# Antibody Fv substitutions against a Vibrionaceae PilZ domain-containing protein

Target, a PilZ domain-containing protein from Vibrionaceae: MSQDEYFSVHAHLKINVDVLPDDEHIPSEAEFGREIPLAFRIASECGDLDSSVEKEIQALQHDEGHALTKFLHAQNQKINLLLGFMLSQQDDPNLRYQTETFGASSLTFIARKAFKKGQHVRLKLFLENPPSAIYCYGSVYGCKEKNGKFAVGVKYIRLQEEDRDVLIRAALHQQQKLLRQRALERNS

Starting Fv, numbered sequentially within VH and VL: VH: EVQLVQSGPEVKKPGASIKVSCRASGYTGENTLITWVRQAPGQGLEWMGWIVPNVDFTNSAQKFQGRVTMTTDTSTSTAYMEVRSLRSDDTAVYYCARAELDFGTIDGFAYWGQGTLVTVSS VL: DIVMTQSPLSLPVTLGQPASISCRSSRGGFFRRRRSTLNWFQQRPGQSPRRLIHNVSNRSSGVPDRFSGSGSRTDFTLKISRVEAEDVGVYYCMQGNFSLQTFGQGTKVEIK

Backbone model:
């Protein structure tokens, strides 16, 4: 029916949640594209390049280029460290939360204070391995009290499709990892 | 060699549903993605959605959201695609195709089913 | 949204002569930044699509070397160096990633 819950995975991602004042409207699709900070655009480009480099490195592993392969891995690691540092400057500790779940349509997080259904939020999602980040807008779809805190659900209302692809890949990777971990624990 | 064998042709009335099956030989689950594509008579190919069988993750084209359901049965290596609330313009040949997941990319659909003709008429 | 635009939509060809089909994407970022690939499929009359080219230029197994793919960013081309009678059919380009998979309109190749 709706896209809200195609799939979500349990994961503790670092995010920033910035509640918009009631009188502030979310940007139009055109305004949103222009608003995305440079650091987030760079992160998107670097993520794609990292995958391309890794593919090339694997192609080299079967010849006398072993030293070159190690060098390329080291350079890629340096790029990821610099990217991680650049992205860390986008993280505001006063807006920081950690997700319980995330997917390509929505996320949930735990907060000490309640959020109001329908509130608009500006989101920064900080992904790892490789470092990446997503800048988007969402709307609170629910807030339920849980153990003296609040479980808050947010669905995305402004999100670039390039970033939706990133979220799908991240969610798929996380789910495969959890399934492997459960299989290993069952056999131990 | 991977082969995809689909269920046979069907005739349906408007408002009914149809469930098309796609059985894959050599199915592994973890590194594959099954996509569904349809082709109306005399028209081009149209992506409907995909499923990653081992994690049961799906994504559908916006046009089909709300009335298409994709599932798998890993015990029989079979993917299913169901369209509800059929209309006459859903008359088409429905194909499944298999892609490989390679380093976070979808590596082109080398293997296609033979197609399943679904005719929706009063 | 991504639109894949093929040109021409109808391509009458002479046996033994070269043929070329163009495919243009409305968004270049998907091909460069998000690991979208560009693929080419052939559909002979009455048959399922068959992959010819994947990842812009990689020929699939069993595809004759007279087929080649090239291009980057938004502009891609499928070439047939010498058309044979068996090459009659409709050719589709397609981009694919996890968020969206989009086919071009198709190019019908016919012998004059």
């Amino acid at each position: 029916m709706s896209q809200d819950e195609y799939f979500s995975v349990h994961a503790h991602l670092k995010i920033n949640v910035d509640v918009l004042p009631d009188d502030e409207h979310i940007p139009s699709e055109a305004e949103f594209g222009r608003e995305i900070p440079l650091a987030f655009r760079i992160a998107s480009e670097c993520g794609d390049l990292d995958s391309s480099v890794e593919k090339e490195i694997q192609a080299l592993q079967h010849d006398e280029g072993h030293a070159l392969t190690k060098f390329l891995h080291a350079q890629n690691q340096k790029i990821n460290l610099l990217l991680g540092f650049m992205l860390s400057q986008q993280d505001d500790p006063n807006l920081r939360y950690q997700t319980e779940t995330f997917g390509a349509s929505s996320l949930t997080f735990i907060a000490r204070k309640a959020f109001k259904k329908g509130q608009h939020v500006r989101l920064k999602l900080f992904l790892e391995n490789p470092p990446s980040a997503i800048y988007c807008y969402g709307s609170v779809y629910g807030c339920k009290e849980k153990n003296g805190k609040f479980a808050v659900g947010v669905k995305y209302i402004r999100l670039q499709e390039e970033d939706r692809d990133v979220l799908i890949r991240a969610a798929l990777h996380q789910q495969q990892k959890l399934l492997r971990q459960r299989a290993l624990e069952r056999n131990s | 060699e991977v082969q995809l064998v689909q269920s046979g042709p069907e005739v349906k009335k408007p408002g009914a549903s149809i469930k098309v099956s796609c059985r894959a030989s050599g199915y592994t689950g973890e590194n594959t993605l099954i996509t569904w594509v349809r082709q109306a008579p005399g028209q081009g190919l149209e992506w409907m959605g995909w499923i990653v069988p081992n994690v049961d993750f799906t994504n559908s084209a916006q046009k089909f959201q709300g009335r298409v359901t994709m599932t798998t049965d890993t015990s029989t290596s079979t993917a299913y695609m169901e369209v509800r609330s059929l209309r006459s313009d859903d008359t088409a040949v429905y194909y499944c195709a298999r892609a490989e997941l390679d380093f976070g990319t979808i590596d082109g659909f080398a293997y296609w089913g033979q197609g399943t003709l679904v005719t929706v008429s009063s | 949204d991504i639109v894949m635009t093929q040109s021409p939509l109808s391509l009458p060809v002479t046996l033994g002569q070269p043929a070329s089909i163009s495919c243009r994407s409305s968004r270049g970022g998907f091909f460069r930044r998000r690991r979208s690939t560009l693929n080419w499929f052939q559909q002979r009359p009455g048959q399922s699509p068959r992959r010819l080219i994947h990842n812009v230029s990689n020929r699939s197994s069993g595809v004759p070397d007279r087929f080649s793919g090239s291009g980057s960013r938004t502009d891609f081309t499928l070439k047939i160096s010498r058309v044979e009678a068996e090459d009659v059919g409709v050719y589709y380009c397609m981009q694919g990633n996890f968020s969206l998979q989009t086919f071009g309109q198709g190019t019908k190749v016919e012998i004059k």

All structures and binding outcomes here were computed, not measured.

## VH p.Phe57Leu, p.Leu101Glu, p.Phe103Leu; VL p.Arg33Leu

VH Phe57 lay against target Phe7, Val9, Ala171, Leu172 and Gln175. VH Leu101 grazed target Leu172, VH Phe103 had no steady partner, and VL Arg33 touched target Glu45.

Per the model, these substitutions probably lowered affinity sharply, leaving the starting Fv as the running best. No reliable pose emerged, but placing glutamate beside a target leucine may have been costly.

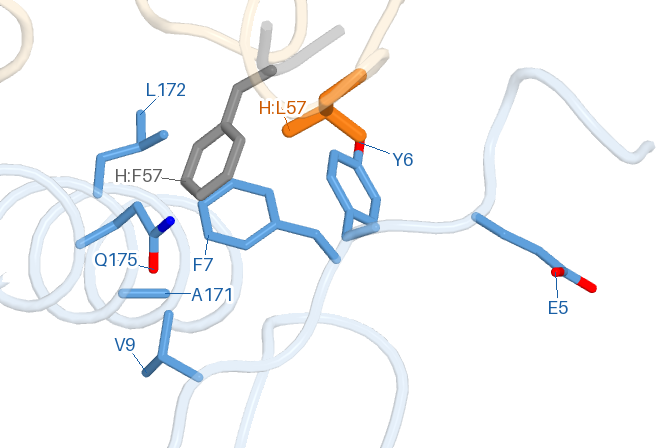
VH p.Phe57Leu near target Phe7, Leu172 and Gln175, with the old side chain gray, the new orange and the target blue. Dashes in these pictures mark polar contacts in a single prediction; a bond that most other predictions lack is treated as absent in the text.

## VH p.Glu30Gln, p.Val52Leu; VL p.Arg33Tyr

VH Glu30's backbone hydrogen-bonded to target Gln176, VH Val52 contacted target Leu172, and VL Arg33 met target Glu45.

Predicted affinity decreased relative to the running best. In a shifted pose, VH Gln30 touched target Leu179 and VL Tyr33 reached target Leu49. VH Leu52 only skimmed target Leu172, so the longer side chain perhaps fitted less well.

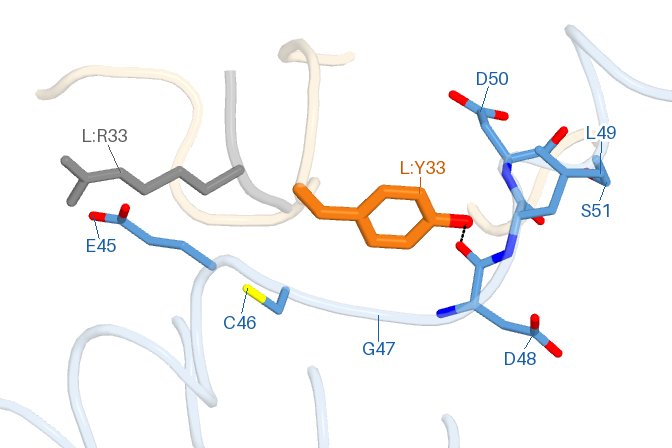
VL p.Arg33Tyr with target Glu45, Asp48 and Leu49.

## VH p.Asp102Thr, p.Phe103Tyr, p.Gly104Thr, p.Thr105Ser

In CDR-H3, VH Gly104's backbone hydrogen-bonded to target Arg169. VH Asp102 and Thr105 brushed target Lys55 and Arg169 respectively, while VH Phe103 lacked stable contacts.

With these substitutions, the Fv became a tighter predicted binder and the new running best. VH Thr104 rested on target Ser51, and VH Tyr103 grazed target Glu54 and Arg169. The pose moved, bringing VH Val55 against target Gln176 and VL Arg32 into a salt bridge with target Glu162. The benefit may therefore have been indirect.

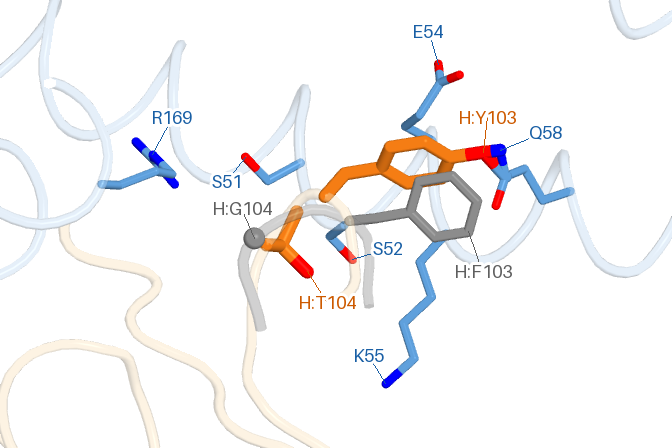
VH p.Phe103Tyr and p.Gly104Thr with target Ser51, Glu54 and Arg169.

## VH p.Val55Ala, p.Asn59Asp, p.Tyr103Phe

VH Val55 sat against target Gln176 and Leu179. VH Asn59 lightly touched target Tyr6 and Ile168, as VH Tyr103 did target Glu54 and Arg169.

This mutant's modelled hold was far weaker, with no dependable pose. Trimming valine could have cost nonpolar contact, while aspartate added charge near hydrophobic residues.

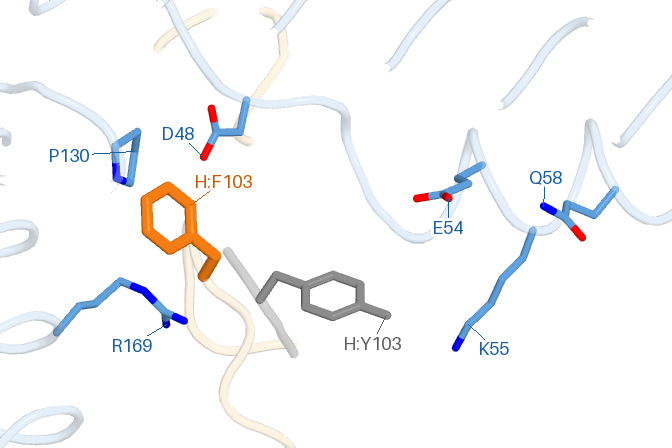
VH p.Tyr103Phe with target Glu54 and Arg169.

## VL p.Arg32Ser, p.Thr37Pro, p.Ser99Leu

VL Arg32 hydrogen-bonded to target Gln160 and paired with target Glu162. VL Thr37 skimmed target Lys55, and VL Ser99's backbone bonded to target Asp165.

Per the model, this combination probably cut affinity severely, and the pose was unresolved. Losing the salt bridge or distorting CDR-L1 with proline might have contributed.

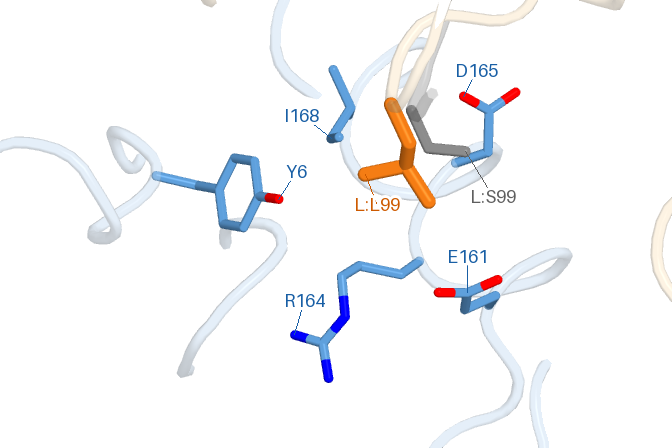
VL p.Ser99Leu with target Arg164, Asp165 and Ile168.

## VH p.Val55Thr, p.Tyr103Lys, p.Ser105Tyr; VL p.Arg34Asn

VH Val55 contacted target Gln176 and Leu179, VH Tyr103 made only glancing contacts, and VH Ser105 had no regular partner. VL Arg34 touched target Glu162 and formed a salt bridge with target Asp48.

Against the running best, computed affinity fell. The pose shifted, and VH Lys103 took over target Asp48 while VL Asn34 disengaged. VH Thr55 kept only target Leu179, and VH Tyr105 brushed target Asp50 to Ser52. The replacement salt bridge apparently did not cover the losses.

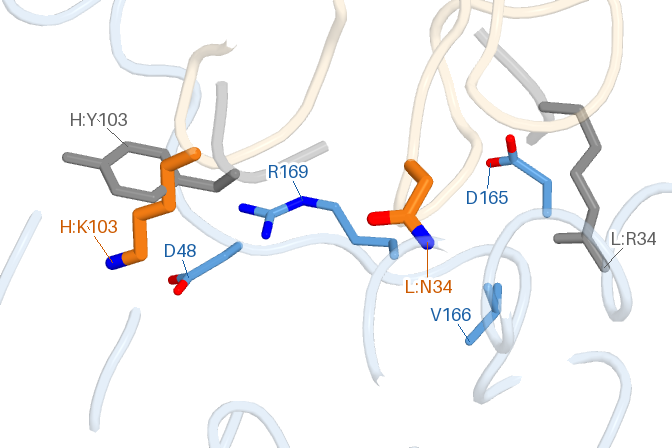
VL p.Arg34Asn and VH p.Tyr103Lys near target Asp48, with the old binder overlaid on the new pose.

## VH p.Thr104Ile; VL p.Arg32Tyr, p.Ser99Gly

VH Thr104 touched target Ser51, VL Arg32 engaged target Gln160 and Glu162, and VL Ser99 bonded to target Asp165.

Once these were introduced, the Fv became a much weaker predicted binder without a trustworthy pose. Tyrosine could not replace arginine's charge, and glycine may have loosened CDR-L3.

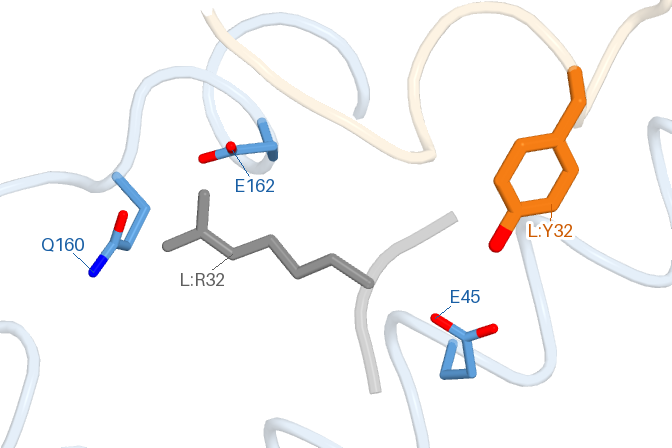
VL p.Arg32Tyr overlaid on the earlier pose, with target Glu45, Gln160 and Glu162.

## VH p.Phe57Tyr, p.Leu101Asn; VL p.Phe31Lys

VH Phe57 nestled among target Phe7, Ile168, Ala171 and Leu172. VH Leu101 also touched target Leu172, and VL Phe31 lay against target Glu45.

This mutant's predicted grip was much weaker, and its placement uncertain. Both VH substitutions brought polar groups to a hydrophobic patch, a plausible penalty.

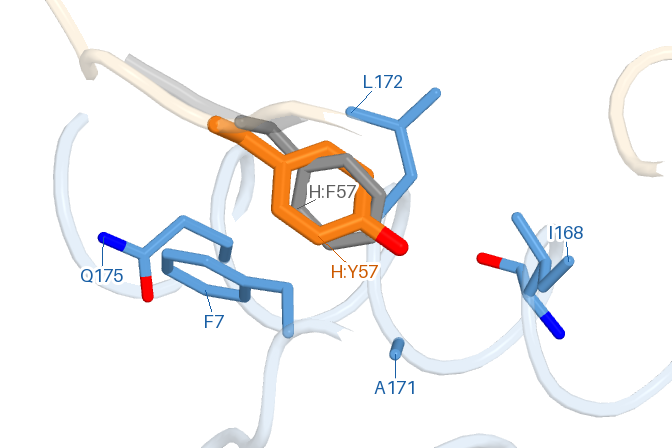
VH p.Phe57Tyr overlaid on the earlier pose, with target Phe7, Ile168 and Leu172.

## VH p.Phe57Met, p.Tyr103Val; VL p.Asn97Gln, p.Phe98Ser

VH Phe57 occupied that patch, and VH Tyr103 grazed target Glu54 and Arg169. VL Asn97 touched target Asp165, while VL Phe98 bonded to it through the backbone and covered target Ile168, Arg169 and Leu172.

The model indicated that affinity probably dropped steeply, and gave no convincing pose. Serine likely left much of the surface beneath VL Phe98 uncovered.

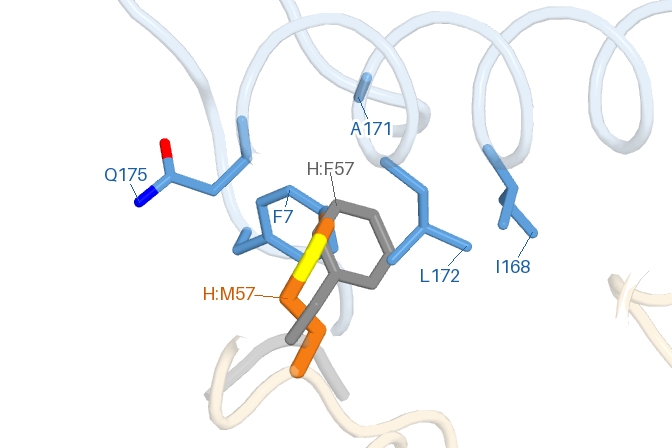
VH p.Phe57Met with target Phe7, Ala171 and Leu172.

## VH p.Phe57Gly, p.Leu101Arg, p.Thr104Ala

VH Phe57 and Leu101 shared target Leu172, and VH Thr104 met target Ser51.

Expected affinity decreased greatly from the running best, with no settled pose. Removing one hydrophobic side chain and charging the other may have stripped the packing around target Leu172.

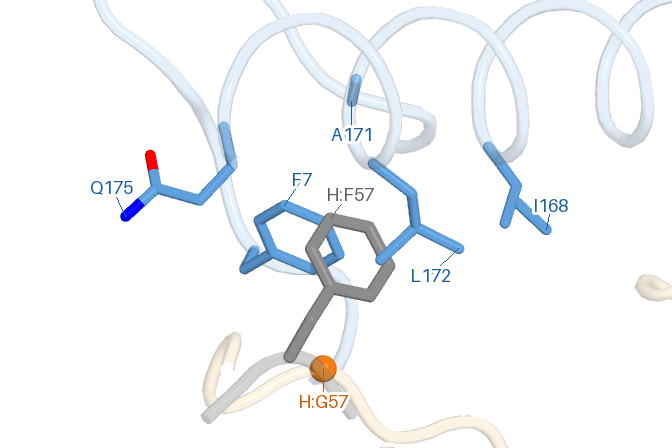
VH p.Phe57Gly with target Phe7, Ile168 and Leu172.

## VH p.Phe57Thr; VL p.Arg34Tyr, p.Phe98Asp

VH Phe57 and VL Phe98 both lay on target Ile168 and Leu172, while VL Arg34 paired with target Asp48.

These substitutions made the Fv a far weaker predicted binder that could not be reliably placed. Aspartate beside target Asp165 could have added repulsion to the loss of nonpolar contact.

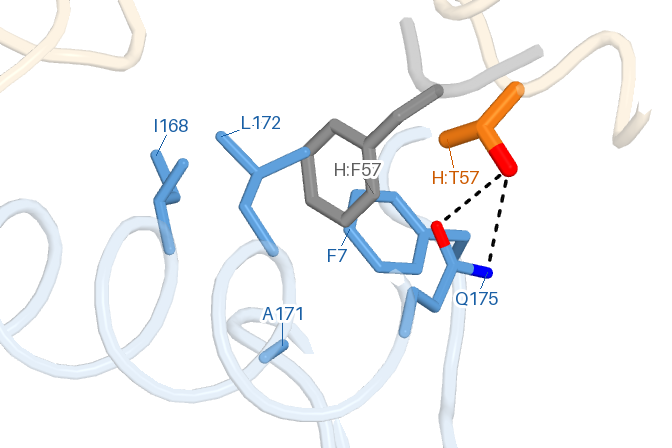
VH p.Phe57Thr with target Phe7, Ile168 and Leu172.

## VH p.Phe57Val, p.Ser105Gly; VL p.Val56Ala

VH Phe57 contacted target Phe7, Ile168, Ala171 and Leu172. Neither VH Ser105 nor VL Val56 had a steady partner.

This mutant's modelled hold was stronger, making it the running best. VH Val57 kept target Phe7 and Leu172, VH Gly105 brushed target Arg169, and VL Ala56 stayed unengaged. A pose shift let VH Asn31 hydrogen-bond to target Gln176, but cost VH Leu101's contact with target Leu172 and VL Arg32's salt bridge.

The contacts did not clearly explain the gain. An aromatic ring was evidently dispensable at VH 57, and earlier losses involving that position may have come from accompanying substitutions.

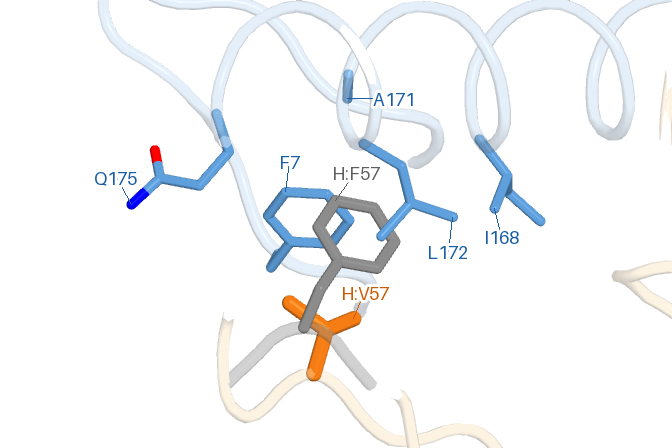
VH p.Phe57Val with target Phe7, Ala171 and Leu172.

## VH p.Tyr103Phe; VL p.Phe30Met, p.Arg32Ala, p.Phe98Ile

VH Tyr103 now touched target Pro130 and hydrogen-bonded to target Arg169 and the backbone of target Asn129. VL Phe30 had no stable partner, VL Arg32 grazed target Glu45 and Glu162, and VL Phe98 spanned target Asp165, Ile168, Arg169 and Leu172.

Per the model, these substitutions probably lowered affinity. VH Phe103 moved to target Gly47 and Ser51, VL Ile98 fell short of target Leu172, and VL Met30 and Ala32 made little or no contact. The missing hydroxyl and shorter reach may both have mattered.

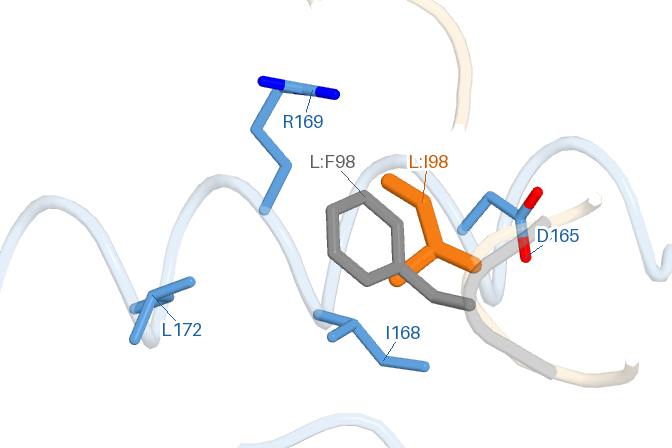
VL p.Phe98Ile with target Asp165, Ile168, Arg169 and Leu172.

## VH p.Asn31Ile, p.Gly105Ser; VL p.Phe30Ser

VH Asn31 hydrogen-bonded to target Gln176, VH Gly105 skimmed target Arg169, and VL Phe30 was unengaged.

Predicted affinity fell far below the running best. In a displaced pose, VH Ile31 touched target Leu172, His173 and Gln176, VH Ser105 met target Ser51, and VL Ser30 grazed target Gln160. VH Glu30 lost its bond to target Gln176, and VH Trp50 left target Ile168. The added packing seemingly could not replace those anchors.

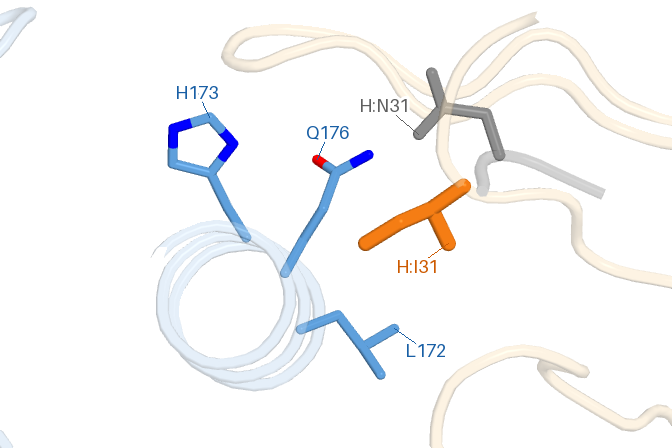
VH p.Asn31Ile with target Leu172, His173 and Gln176.

## VH p.Asn54Glu; VL p.Asn97Arg, p.Ser99Ala

VH Asn54 brushed target Gln176 and Leu179. VL Asn97 touched target Asp165, to which VL Ser99's backbone bonded.

With these introduced, the Fv became a tighter predicted binder and the running best. VH Glu54 hydrogen-bonded to target Gln176 and paired with target Arg180, which traded its salt bridge to VH Glu30 for a hydrogen bond to VH Asn31. VL Arg97 formed a salt bridge with target Glu162, and VL Ala99 preserved the backbone bond. Complementary charges likely helped, though no substitution was tested alone.

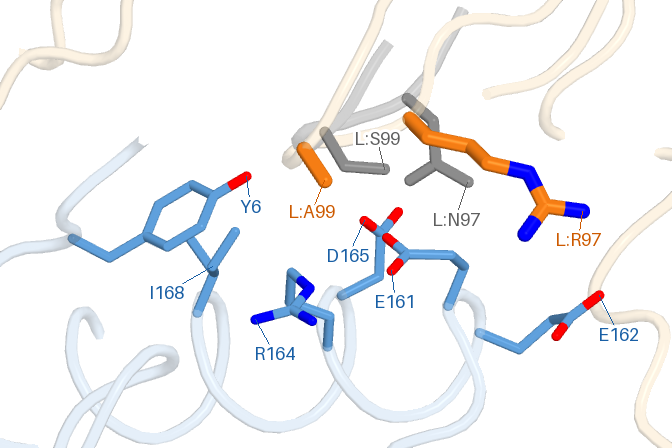
VL p.Ser99Ala and p.Asn97Arg with target Glu162 and Asp165.

## What the target wanted from a binder

The last mutant was the overall best, predicted to bind far better than the start, with a confidently modelled interface: VH: EVQLVQSGPEVKKPGASIKVSCRASGYTGENTLITWVRQAPGQGLEWMGWIVPEVDVTNSAQKFQGRVTMTTDTSTSTAYMEVRSLRSDDTAVYYCARAELTYTGIDGFAYWGQGTLVTVSS VL: DIVMTQSPLSLPVTLGQPASISCRSSRGGFFRRRRSTLNWFQQRPGQSPRRLIHNASNRSSGVPDRFSGSGSRTDFTLKISRVEAEDVGVYYCMQGRFALQTFGQGTKVEIK

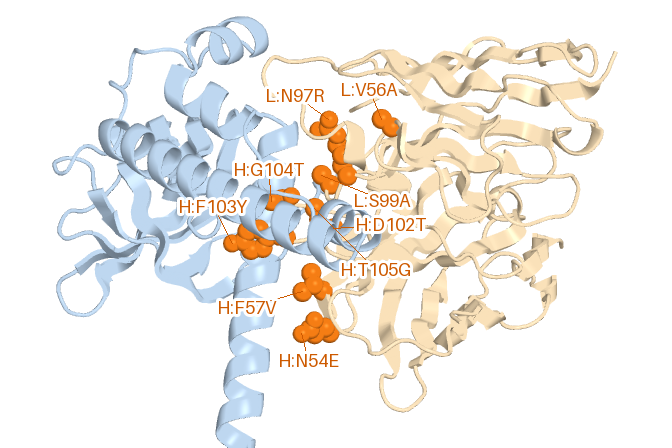
The final complex, with the target pale blue, the binder pale orange and side chains differing from the start as orange spheres.

The predictions favored nonpolar cover for target Phe7, Ile168, Leu172 and Leu179, supplied by VH Trp50, Val52, Val55 and Val57 and VL Phe98. Around it, they favored VL Arg33 and Arg97 facing target Asp163 and Glu162, and VH Asn31 and Glu54 facing target Gln176 and Arg180. VH Tyr103 provided a hydrogen bond to the backbone of target Asn129, while the backbones of VL Phe98 and Ala99 held target Asp165.

They disfavored mutants that put polar residues at VH 57, VH 101 or VL 98, replaced VH Asn31 or Tyr103, or removed CDR-L1 arginines. Because substitutions always came in groups, each preference remained an inference.